# Mutating an antibody Fv against a bacterial peroxiredoxin

The antibody covered a patch of a bacterial thioredoxin-dependent peroxiredoxin made of two strands and their connecting turn, the edge of a helix, and nearby loops. This surface offered exposed phenylalanine, methionine and proline side chains among several positive charges.

Target sequence: MDKVQPITCVATSDLTVNIPDTQGRNIVLYFYPKDATPGCTTEGQDFRDNHQAFVDANSVIYGVSKDDLAKHEKFKAKQEFPFELIADTEGELCEAFGVWQLKKFMGKEYMGIVRSTFVIDANGNVLKSWDKVKVKGHVDEVLAFVKTL

Starting design: VH: DVQLQESGPSLVKPSQTLSLTCSVTGDSISSGIWSWIRKFPGNRLEYMGYVDDSDDAYYNPSLKSRISITRDTSKNQYYLDLNSVTTEDTATYYCANDDTGYWGQGTLVTVSA VL: DIVLTQSPATLSVTPGNSVSLSCRASQSGDDVVHWYQQKSHESPRLLIKYISVLESGIPSRFRGRGRGTRFRLSINSVETEDFGMYFCQQVTVHFATFGGGTKLEIK

Predicted starting complex, target first:
């Protein structure tokens, strides 16, 4: 995917979120499997702990999963995330970005979100994407990239 | 081929945290599914949980508030932490690779005052 | 959640005879059921996956069958190396449940 068509999403803090950003910022859009799991918690904390650096690089962070708003609000509050979480309960955003894929556990097949990150400019161009993300070191890599913009 | 080796204390006091290490040789833990299973006296097996190649961990619901499974790919090791143990946590603990079906030798951990 | 009940708890057999081990699930699932063997002083090993698919190196005297809530492991002409514990396992998303095990011992 090279360019995102405009979309409006429901997020935490009673906000609606526009992708691409209508105020000229870059969007760091990260997809994660499920609220409050260890990997998803660590990834969110890494973004949280670097949040000001992303702001300084004219970037806004949004986390995406299929958990509902109530679960997202609880997760955001417990972890003190300074950024919003998008509730993609119907999977439209996950499918548009191709991150809703067949996964396997001990022979059991199931559909799930593949951990991914996208940087999207204000014109909707996908400037960089990371697929099958491993959490350790990832946020630093994303930050280093957005600083080049 | 893949080899797994559990290490850690053999005796833990009630209310403490049980911490075990699984050292893996012959393959990288950077991919695949890496799990912990325990066998109680009386031969009952319990699947405890796993960590995957994206650092997502999933746990037996009965242990969810007490268990943590993590990994360190630079050391090719993954870990079990079980908080607030009781004598009912006395068991042989195994690490295993779910993709290949290989298990470690197991380590007996006794929880006793 | 799913409970797996294995029967009998202990099965005594003379080598050369055939046996059948039962595994019953409390609920029907997607038939992702595996069997493990654990011999004395050894770690468990995967014996059969997907109800009936033998792992590499497992002798053809082992056979799995079943569907829904009822699964069986058969051993034709038991050999002395077959004695030990047998566990069925049902896999669901992100979790697995073992049966209580059947001990196969010499008569």
């Amino acid at each position: 995917m090279d360019k995102v068509q405009p979309i409006t999403c429901v997020a935490t803090s009673d906000l609606t979120v526009n992708i691409p950003d209508t105020q000229g910022r870059n969007i760091v859009l990260y997809f994660y499997p499920k609220d409050a799991t260890p990997g998803c918690t660590t990834e969110g904390q890494d973004f949280r702990d670097n949040h000001q650096a992303f702001v300084d690089a004219n970037s806004v962070i949004y986390g995406v999963s299929k958990d509902d708003l109530a679960k997202h609000e609880k997760f955001k509050a417990k972890q003190e995330f300074p950024f919003e979480l998008i509730a993609d309960t119907e999977g439209e955003l996950c499918e548009a970005f191709g991150v809703w894929q067949l996964k396997k556990f001990m022979g059991k097949e199931y559909m799930g979100i593949v951990r991914s990150t996208f940087v999207i400019d204000a014109n909707g161009n996908v400037l960089k994407s990371w697929d099958k993300v491993k959490v350790k070191g990832h946020v630093d890599e994303v930050l280093a990239f957005v600083k080049t913009l | 081929d893949v080899q797994l080796q559990e290490s850690g204390p053999s005796l833990v006091k009630p209310s403490q945290t049980l911490s075990l290490t699984c050292s893996v040789t012959g393959d990288s833990i950077s991919s695949g599914i890496w799990s912990w299973i325990r066998k109680f006296p009386g031969n009952r097996l319990e699947y405890m949980g796993y960590v995957d190649d994206s650092d997502d961990a999933y746990y037996n619901p009965s242990l969810k508030s007490r268990i943590s499974i993590t990994r360190d790919t630079s050391k090719n090791q993954y870990y079990l932490d079980l908080n607030s143990v009781t004598t009912e946590d006395t068991a042989t603990y195994y690490c295993a690779n779910d993709d290949t079906g290989y298990w470690g030798q197991g380590t007996l951990v006794t929880v006793s005052a | 959640d799913i409970v797996l009940t294995q029967s009998p708890a202990t099965l005594s057999v003379t080598p050369g005879n055939s046996v059948s081990l039962s595994c019953r699930a409390s609920q029907s699932g997607d038939d992702v059921v595996h069997w493990y063997q654990q011999k004395s002083h050894e770690s468990p090993r995967l014996l059969i996956k997907y109800i009936s698919v033998l792992e590499s190196g497992i002798p053809s005297r082992f056979r799995g069958r079943g569907r829904g809530t009822r699964f069986r492991l058969s051993i034709n002409s038991v050999e002395t190396e077959d004695f030990g514990m047998y566990f069925c396992q049902q896999v669901t998303v992100h979790f697995a449940t073992f049966g209580g095990g059947t001990k196969l011992e010499i008569k």

All structures here were generated by modelling, and every effect on binding was predicted from them rather than measured. Antibody residues are marked VH or VL and numbered sequentially along each chain, not by an antibody scheme; unmarked residues belong to the target.

Step 1. The first mutations were VH Ile33Tyr/VL Thr92Gln. VH Ile33, in CDR-H1, rested against Phe105, while VL Thr92, in CDR-L3, only grazed Phe105 and Lys108. Predicted binding was essentially unchanged, and the starting design was kept. Both new residues made the same contacts as the old ones. Elsewhere, VH Asp56 gained a hydrogen bond to the Cys40 backbone and VL Asp30 packed against Lys108, but these additions brought no evident advantage.

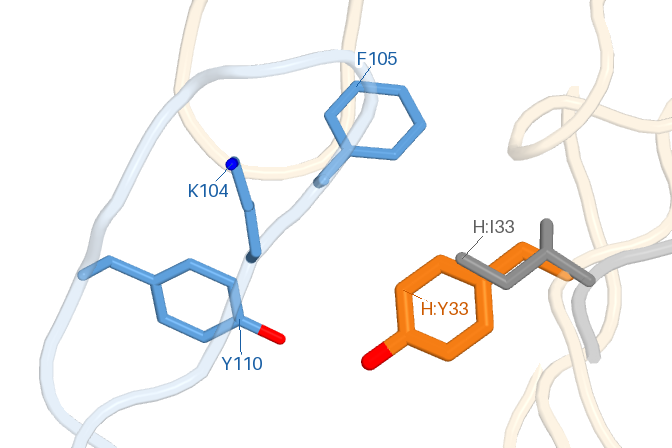
VH Ile33Tyr beside Lys104, Phe105 and Tyr110, with the old side chain in gray, the new one in orange and target residues in blue. The close-ups each come from a single predicted structure, whose polar contacts are dashed; a bond that most other predictions lack is treated as absent in the text.

Step 2. VH Tyr58Pro/VL Val93Tyr replaced a CDR-H2 tyrosine that brushed Pro33 and a CDR-L3 valine that lay against Lys108 and Tyr110. The variant was a far poorer predicted binder and was dropped. It could not be placed reliably on the target, so its contacts were unknown. Proline may have distorted the CDR-H2 backbone, or tyrosine may have been too large for the valine's place.

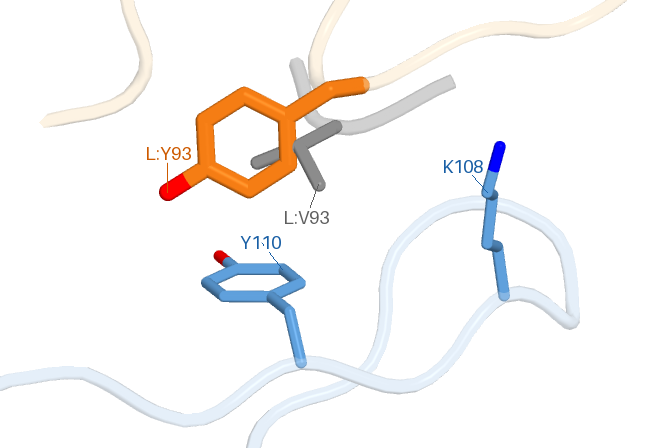
VL Val93Tyr with target residues Lys108 and Tyr110.

Step 3. Both mutations in VH Ser54His/VH Tyr58Leu fell in CDR-H2. The serine had formed a hydrogen bond to the backbone of Val133, in a target loop, and the tyrosine had made only slight contact with Pro33. Computed binding went down sharply, leaving the starting design in place. No dependable model of the complex emerged. This step and the previous one both removed VH Tyr58, which might support its own loop, but neither tested that mutation alone.

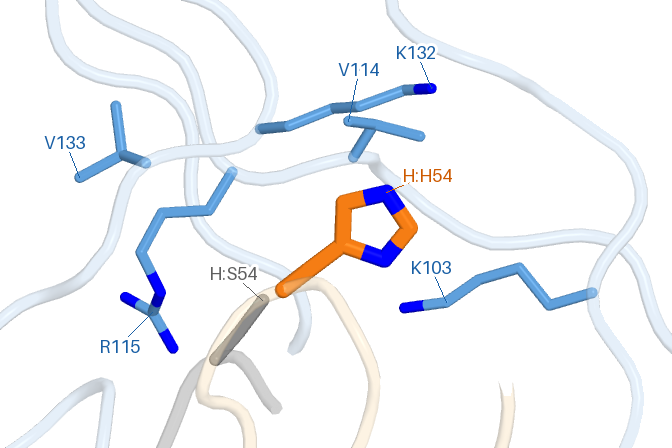
VH Ser54His near Arg115, Lys132 and Val133.

Step 4. VH Asp56Leu/VH Tyr59Leu put two leucines into CDR-H2, where the aspartate had formed a salt bridge with Arg115 and the tyrosine had leaned on Pro38. The pair was predicted to be strongly deleterious and was discarded. The binding orientation was uncertain. Leucine cannot pair with arginine's charge, so loss of the salt bridge was a plausible cause, although losing the aromatic ring may also have mattered.

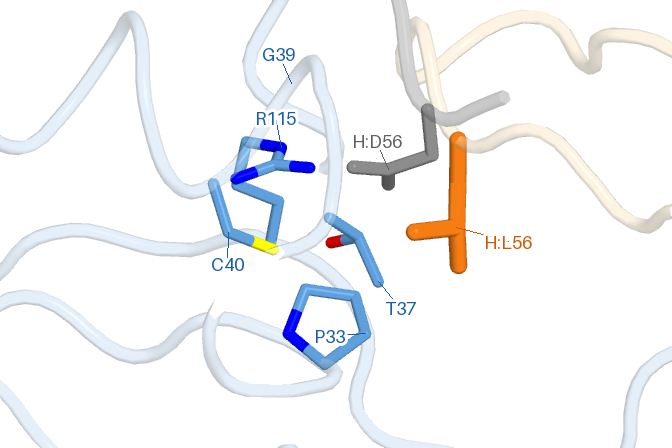
VH Asp56Leu among Pro33, Thr37, Gly39, Cys40 and Arg115.

Step 5. VH Ile33Gln/VL Thr92Glu changed the isoleucine lying on Phe105 and the threonine at the fringe of Phe105 and Lys108. Predicted binding was improved, and this became the best design so far. VH Gln33 still packed against Phe105 and added a hydrogen bond to the Lys104 backbone. VL Glu92 remained peripheral, and VH Asp53 lost its backbone hydrogen bond to Lys134. Glutamine may have suited the strand by combining a packing surface with a polar tip, while glutamate may have complemented the nearby positive charge. Their contributions could not be separated.

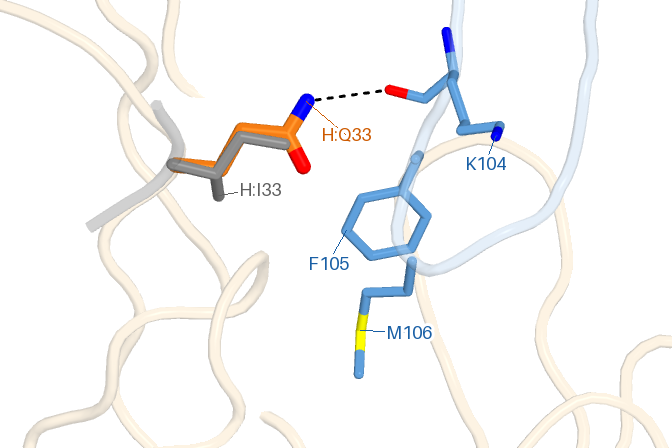
VH Ile33Gln alongside Lys104, Phe105 and Met106.

Step 6. On this new background, VH Ser30Thr/VL Val32Ile added one carbon to each of two side chains. The CDR-H1 serine had bonded to Lys134 through its backbone, and the CDR-L1 valine had sat against Gly107 and Lys108. The mutations were expected to hurt binding and were not kept. Both new residues preserved those contacts, but framework residue VH Tyr47 lost its packing on Met106. The extra bulk perhaps shifted the fit around the target's turn.

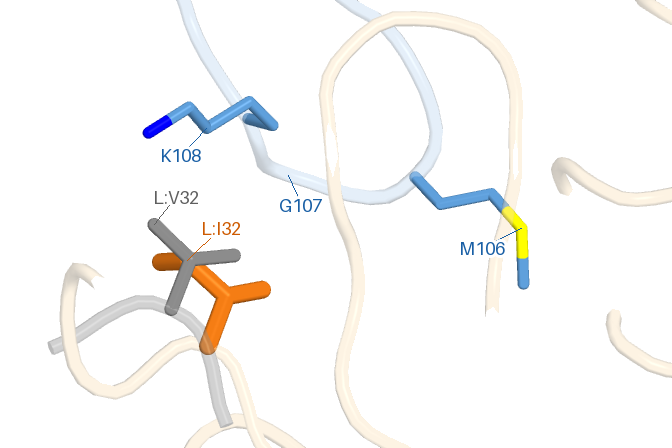
VL Val32Ile next to Met106, Gly107 and Lys108.

Step 7. VH Asp56Thr/VH Asp98Pro/VL Val91Tyr altered three loops. In the best design so far, VH Asp56 hydrogen-bonded to Thr37 and paired with Arg115, VH Asp98 in CDR-H3 touched Met106, and VL Val91 in CDR-L3 nestled against Phe105, Met106 and Lys108. Predicted binding was greatly reduced, so the variant was set aside. With no trustworthy structure to inspect, a lost salt bridge, a constrained CDR-H3 and crowding by tyrosine all remained possible causes.

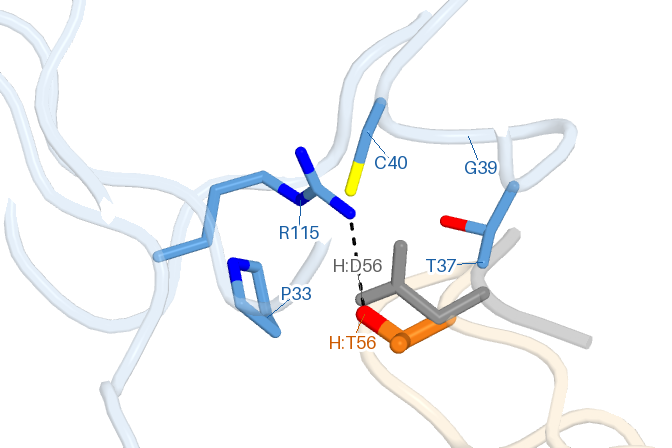
VH Asp56Thr with Pro33, Thr37, Gly39, Cys40 and Arg115.

Step 8. Next came VH Asp55Thr/VL Val91Tyr. The CDR-H2 aspartate had shared a backbone-to-backbone hydrogen bond with Gly39, and the valine had contacted Phe105, Met106 and Lys108. The result was a much poorer predicted binder, and it was rejected. Its position on the target was unresolved. Two unfavorable variants now shared VL Val91Tyr, which suggested, without proving, that a large ring did not fit there.

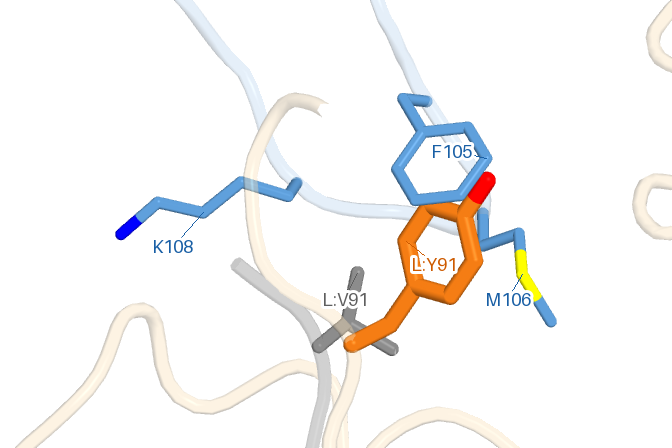
VL Val91Tyr, with the variant laid onto the earlier design's pose, near Phe105, Met106 and Lys108.

Step 9. VH Ser54Ile/VL Phe95Thr removed the serine bonded to the Val133 backbone and a CDR-L3 phenylalanine that scarcely reached Phe105. The combination was predicted to be about neutral, and the step 5 design stayed. VH Ile54 packed against Val133 and Lys134, while VL Thr95 remained marginal. VH Tyr59 settled onto Pro38, but VH Ser30 lost its bond to Lys134, and the positive framework residue VH Arg71 came close to that lysine. The added packing and the polar costs may have cancelled.

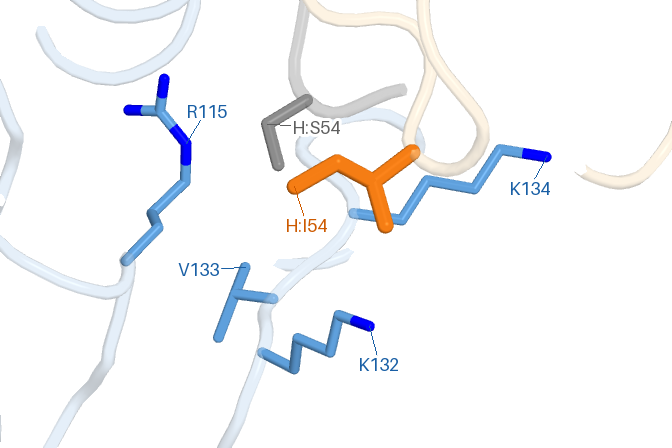
VH Ser54Ile beside Arg115, Lys132, Val133 and Lys134.

Step 10. VH Tyr59Phe/VL Val32Gly trimmed a tyrosine that only skimmed Pro38 in the best design so far, along with the valine against Gly107 and Lys108. Computed binding went down steeply, and neither mutation was retained. VH Phe59 packed on Pro38, but VL Gly32 made no lasting contact. The salt bridge from VL Asp30 to Lys108 disappeared, as did the contacts of VH Tyr47 with Met106 and VH Ser54 with Val133, although hydrogen bonds formed elsewhere. Removing the valine may have unseated CDR-L1 and shifted the wider interface.

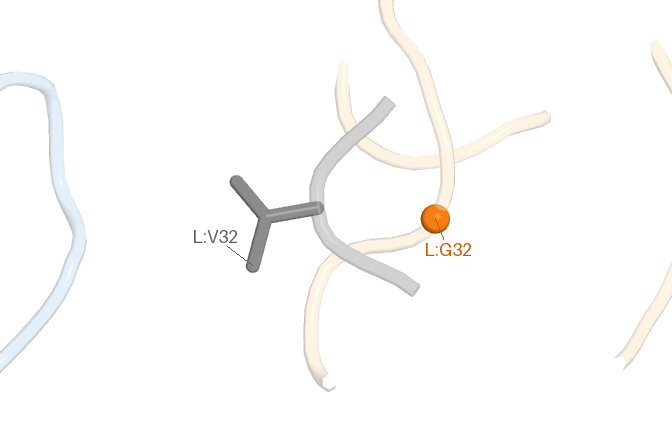
VL Val32Gly, with the old binder laid onto the new pose.

Step 11. VH Asp56Asn/VH Asp98Leu neutralized two aspartates, the first engaged with Thr37 and Arg115 and the second with Met106. Predicted binding was reduced, so the step 5 design was again retained. VH Leu98 still packed on Met106, and VH Ser54 gained a backbone hydrogen bond to Arg115. VH Asn56, however, offered that arginine only a hydrogen bond in place of the salt bridge. Because asparagine is shaped much like aspartate, the missing charge was a likely explanation, though the leucine could have contributed.

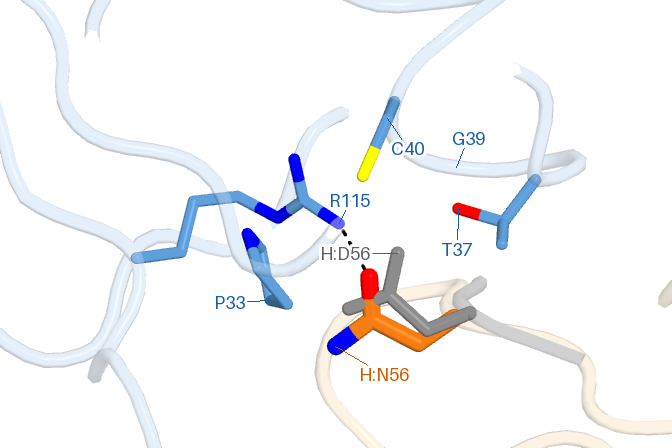
VH Asp56Asn amid Pro33, Thr37, Gly39, Cys40 and Arg115.

Step 12. VH Ser54Ile/VH Ala57Pro changed the serine bonded to Val133 and a CDR-H2 alanine resting on Pro38. Together they were expected to help, and both were carried forward. VH Ile54 spread across Lys132, Val133 and Lys134, and VH Pro57 lay against Pro38. The shifts at VH Ser30, VH Tyr59 and VH Arg71 seen in step 9 recurred. VL Tyr50 gained a hydrogen bond to the Gly107 backbone, while VL Val32 lost its packing on that glycine. Since the isoleucine had been part of a neutral pair, the proline may have made the difference, perhaps by stiffening the loop.

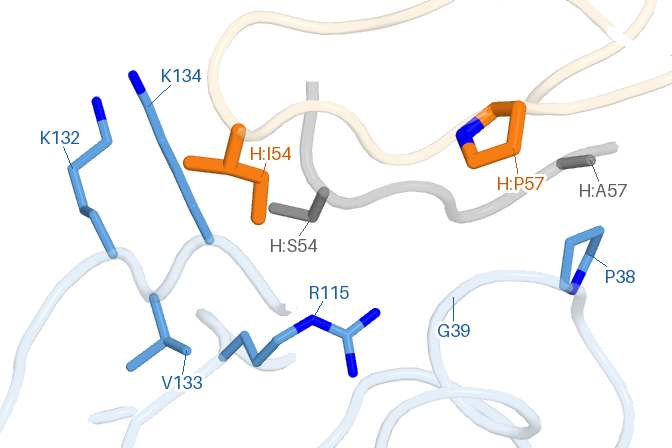
VH Ser54Ile/VH Ala57Pro with Pro38, Gly39, Arg115, Lys132, Val133 and Lys134.

Step 13. VH Asp98Asn/VH Gly101Leu/VL Phe95Thr followed. In CDR-H3, the aspartate had touched Met106 and the glycine had made no consistent contact; the VL phenylalanine had just reached Phe105. Computed binding went up, giving a new best design so far. VH Asn98 contacted both Phe105 and Met106, and VH Leu101 added packing on Met106. VL Thr95 stayed peripheral, and VH Gln33 no longer packed on Phe105. Fuller burial of the methionine, with less charge beside it, plausibly helped, although no mutation was tested alone.

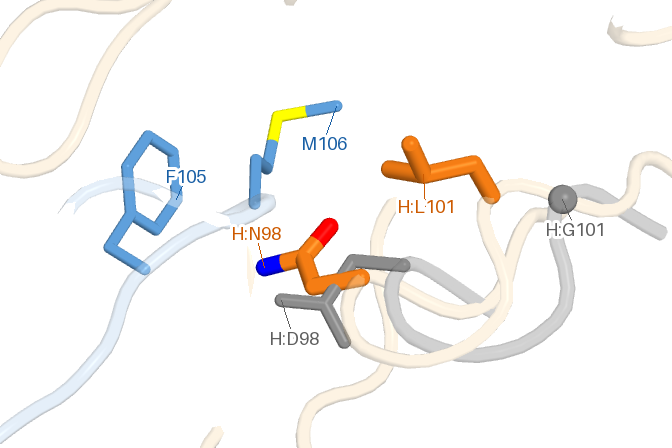
VH Asp98Asn/VH Gly101Leu beside Phe105 and Met106.

Step 14. VH Tyr50Glu/VH Asn98Phe exchanged a CDR-H2 tyrosine lying against Phe105 and the asparagine touching Phe105 and Met106. These mutations were predicted to be highly deleterious and were not adopted. Modelling gave no reliable arrangement of the complex. Glutamate may have put a charge against a nonpolar ring, or phenylalanine may have overfilled the space beside the turn.

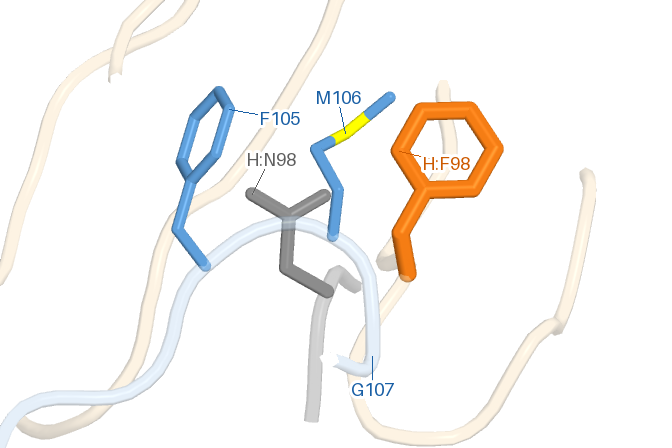
VH Asn98Phe near Phe105, Met106 and Gly107.

The best design overall came from step 13 and was a far better predicted binder than the start, with a confidently modelled interface. It carried Ile33Gln/Ser54Ile/Ala57Pro/Asp98Asn/Gly101Leu in VH and Thr92Glu/Phe95Thr in VL.

Final design: VH: DVQLQESGPSLVKPSQTLSLTCSVTGDSISSGQWSWIRKFPGNRLEYMGYVDDIDDPYYNPSLKSRISITRDTSKNQYYLDLNSVTTEDTATYYCANNDTLYWGQGTLVTVSA VL: DIVLTQSPATLSVTPGNSVSLSCRASQSGDDVVHWYQQKSHESPRLLIKYISVLESGIPSRFRGRGRGTRFRLSINSVETEDFGMYFCQQVEVHTATFGGGTKLEIK

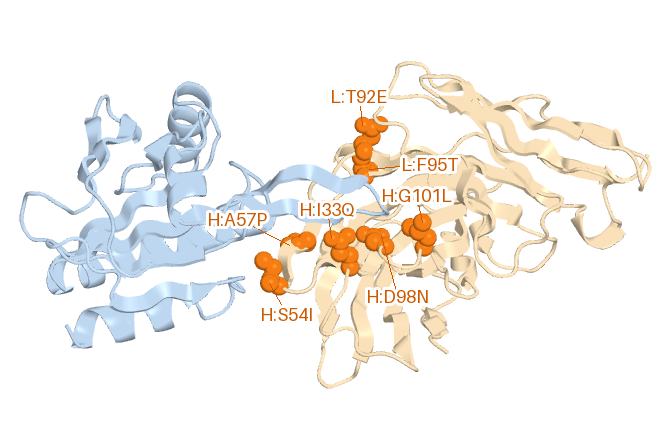
The whole final complex, with the target in pale blue, the binder in pale orange and side chains that differ from the start as orange spheres.

The predictions favored a binder that enclosed Phe105 and Met106 with uncharged side chains: aromatic VH Tyr47 and VH Tyr50, compact VH Asn98 and VL Val91, and aliphatic VH Leu101. Around this core, VH Gln33, VL His34 and VL Tyr50 supplied hydrogen bonds to the target backbone. VH Pro57 and VH Tyr59 covered Pro38, and nonpolar VH Ile54 lay along the Val133 loop. Acidic residues met the positive rim, with VH Asp56 paired to Arg115, VH Asp53 to Lys132 and VL Asp30 to Lys108.

The predictions disfavored variants that removed the charge of VH Asp56, replaced VH Tyr50, VH Tyr58 or VH Tyr59, resized VL Val32, or put tyrosine in place of VL Val91 or VL Val93. Variants with proline, leucine or phenylalanine at VH position 98 also fared poorly. Because every step combined mutations, these preferences for individual positions remained inferences.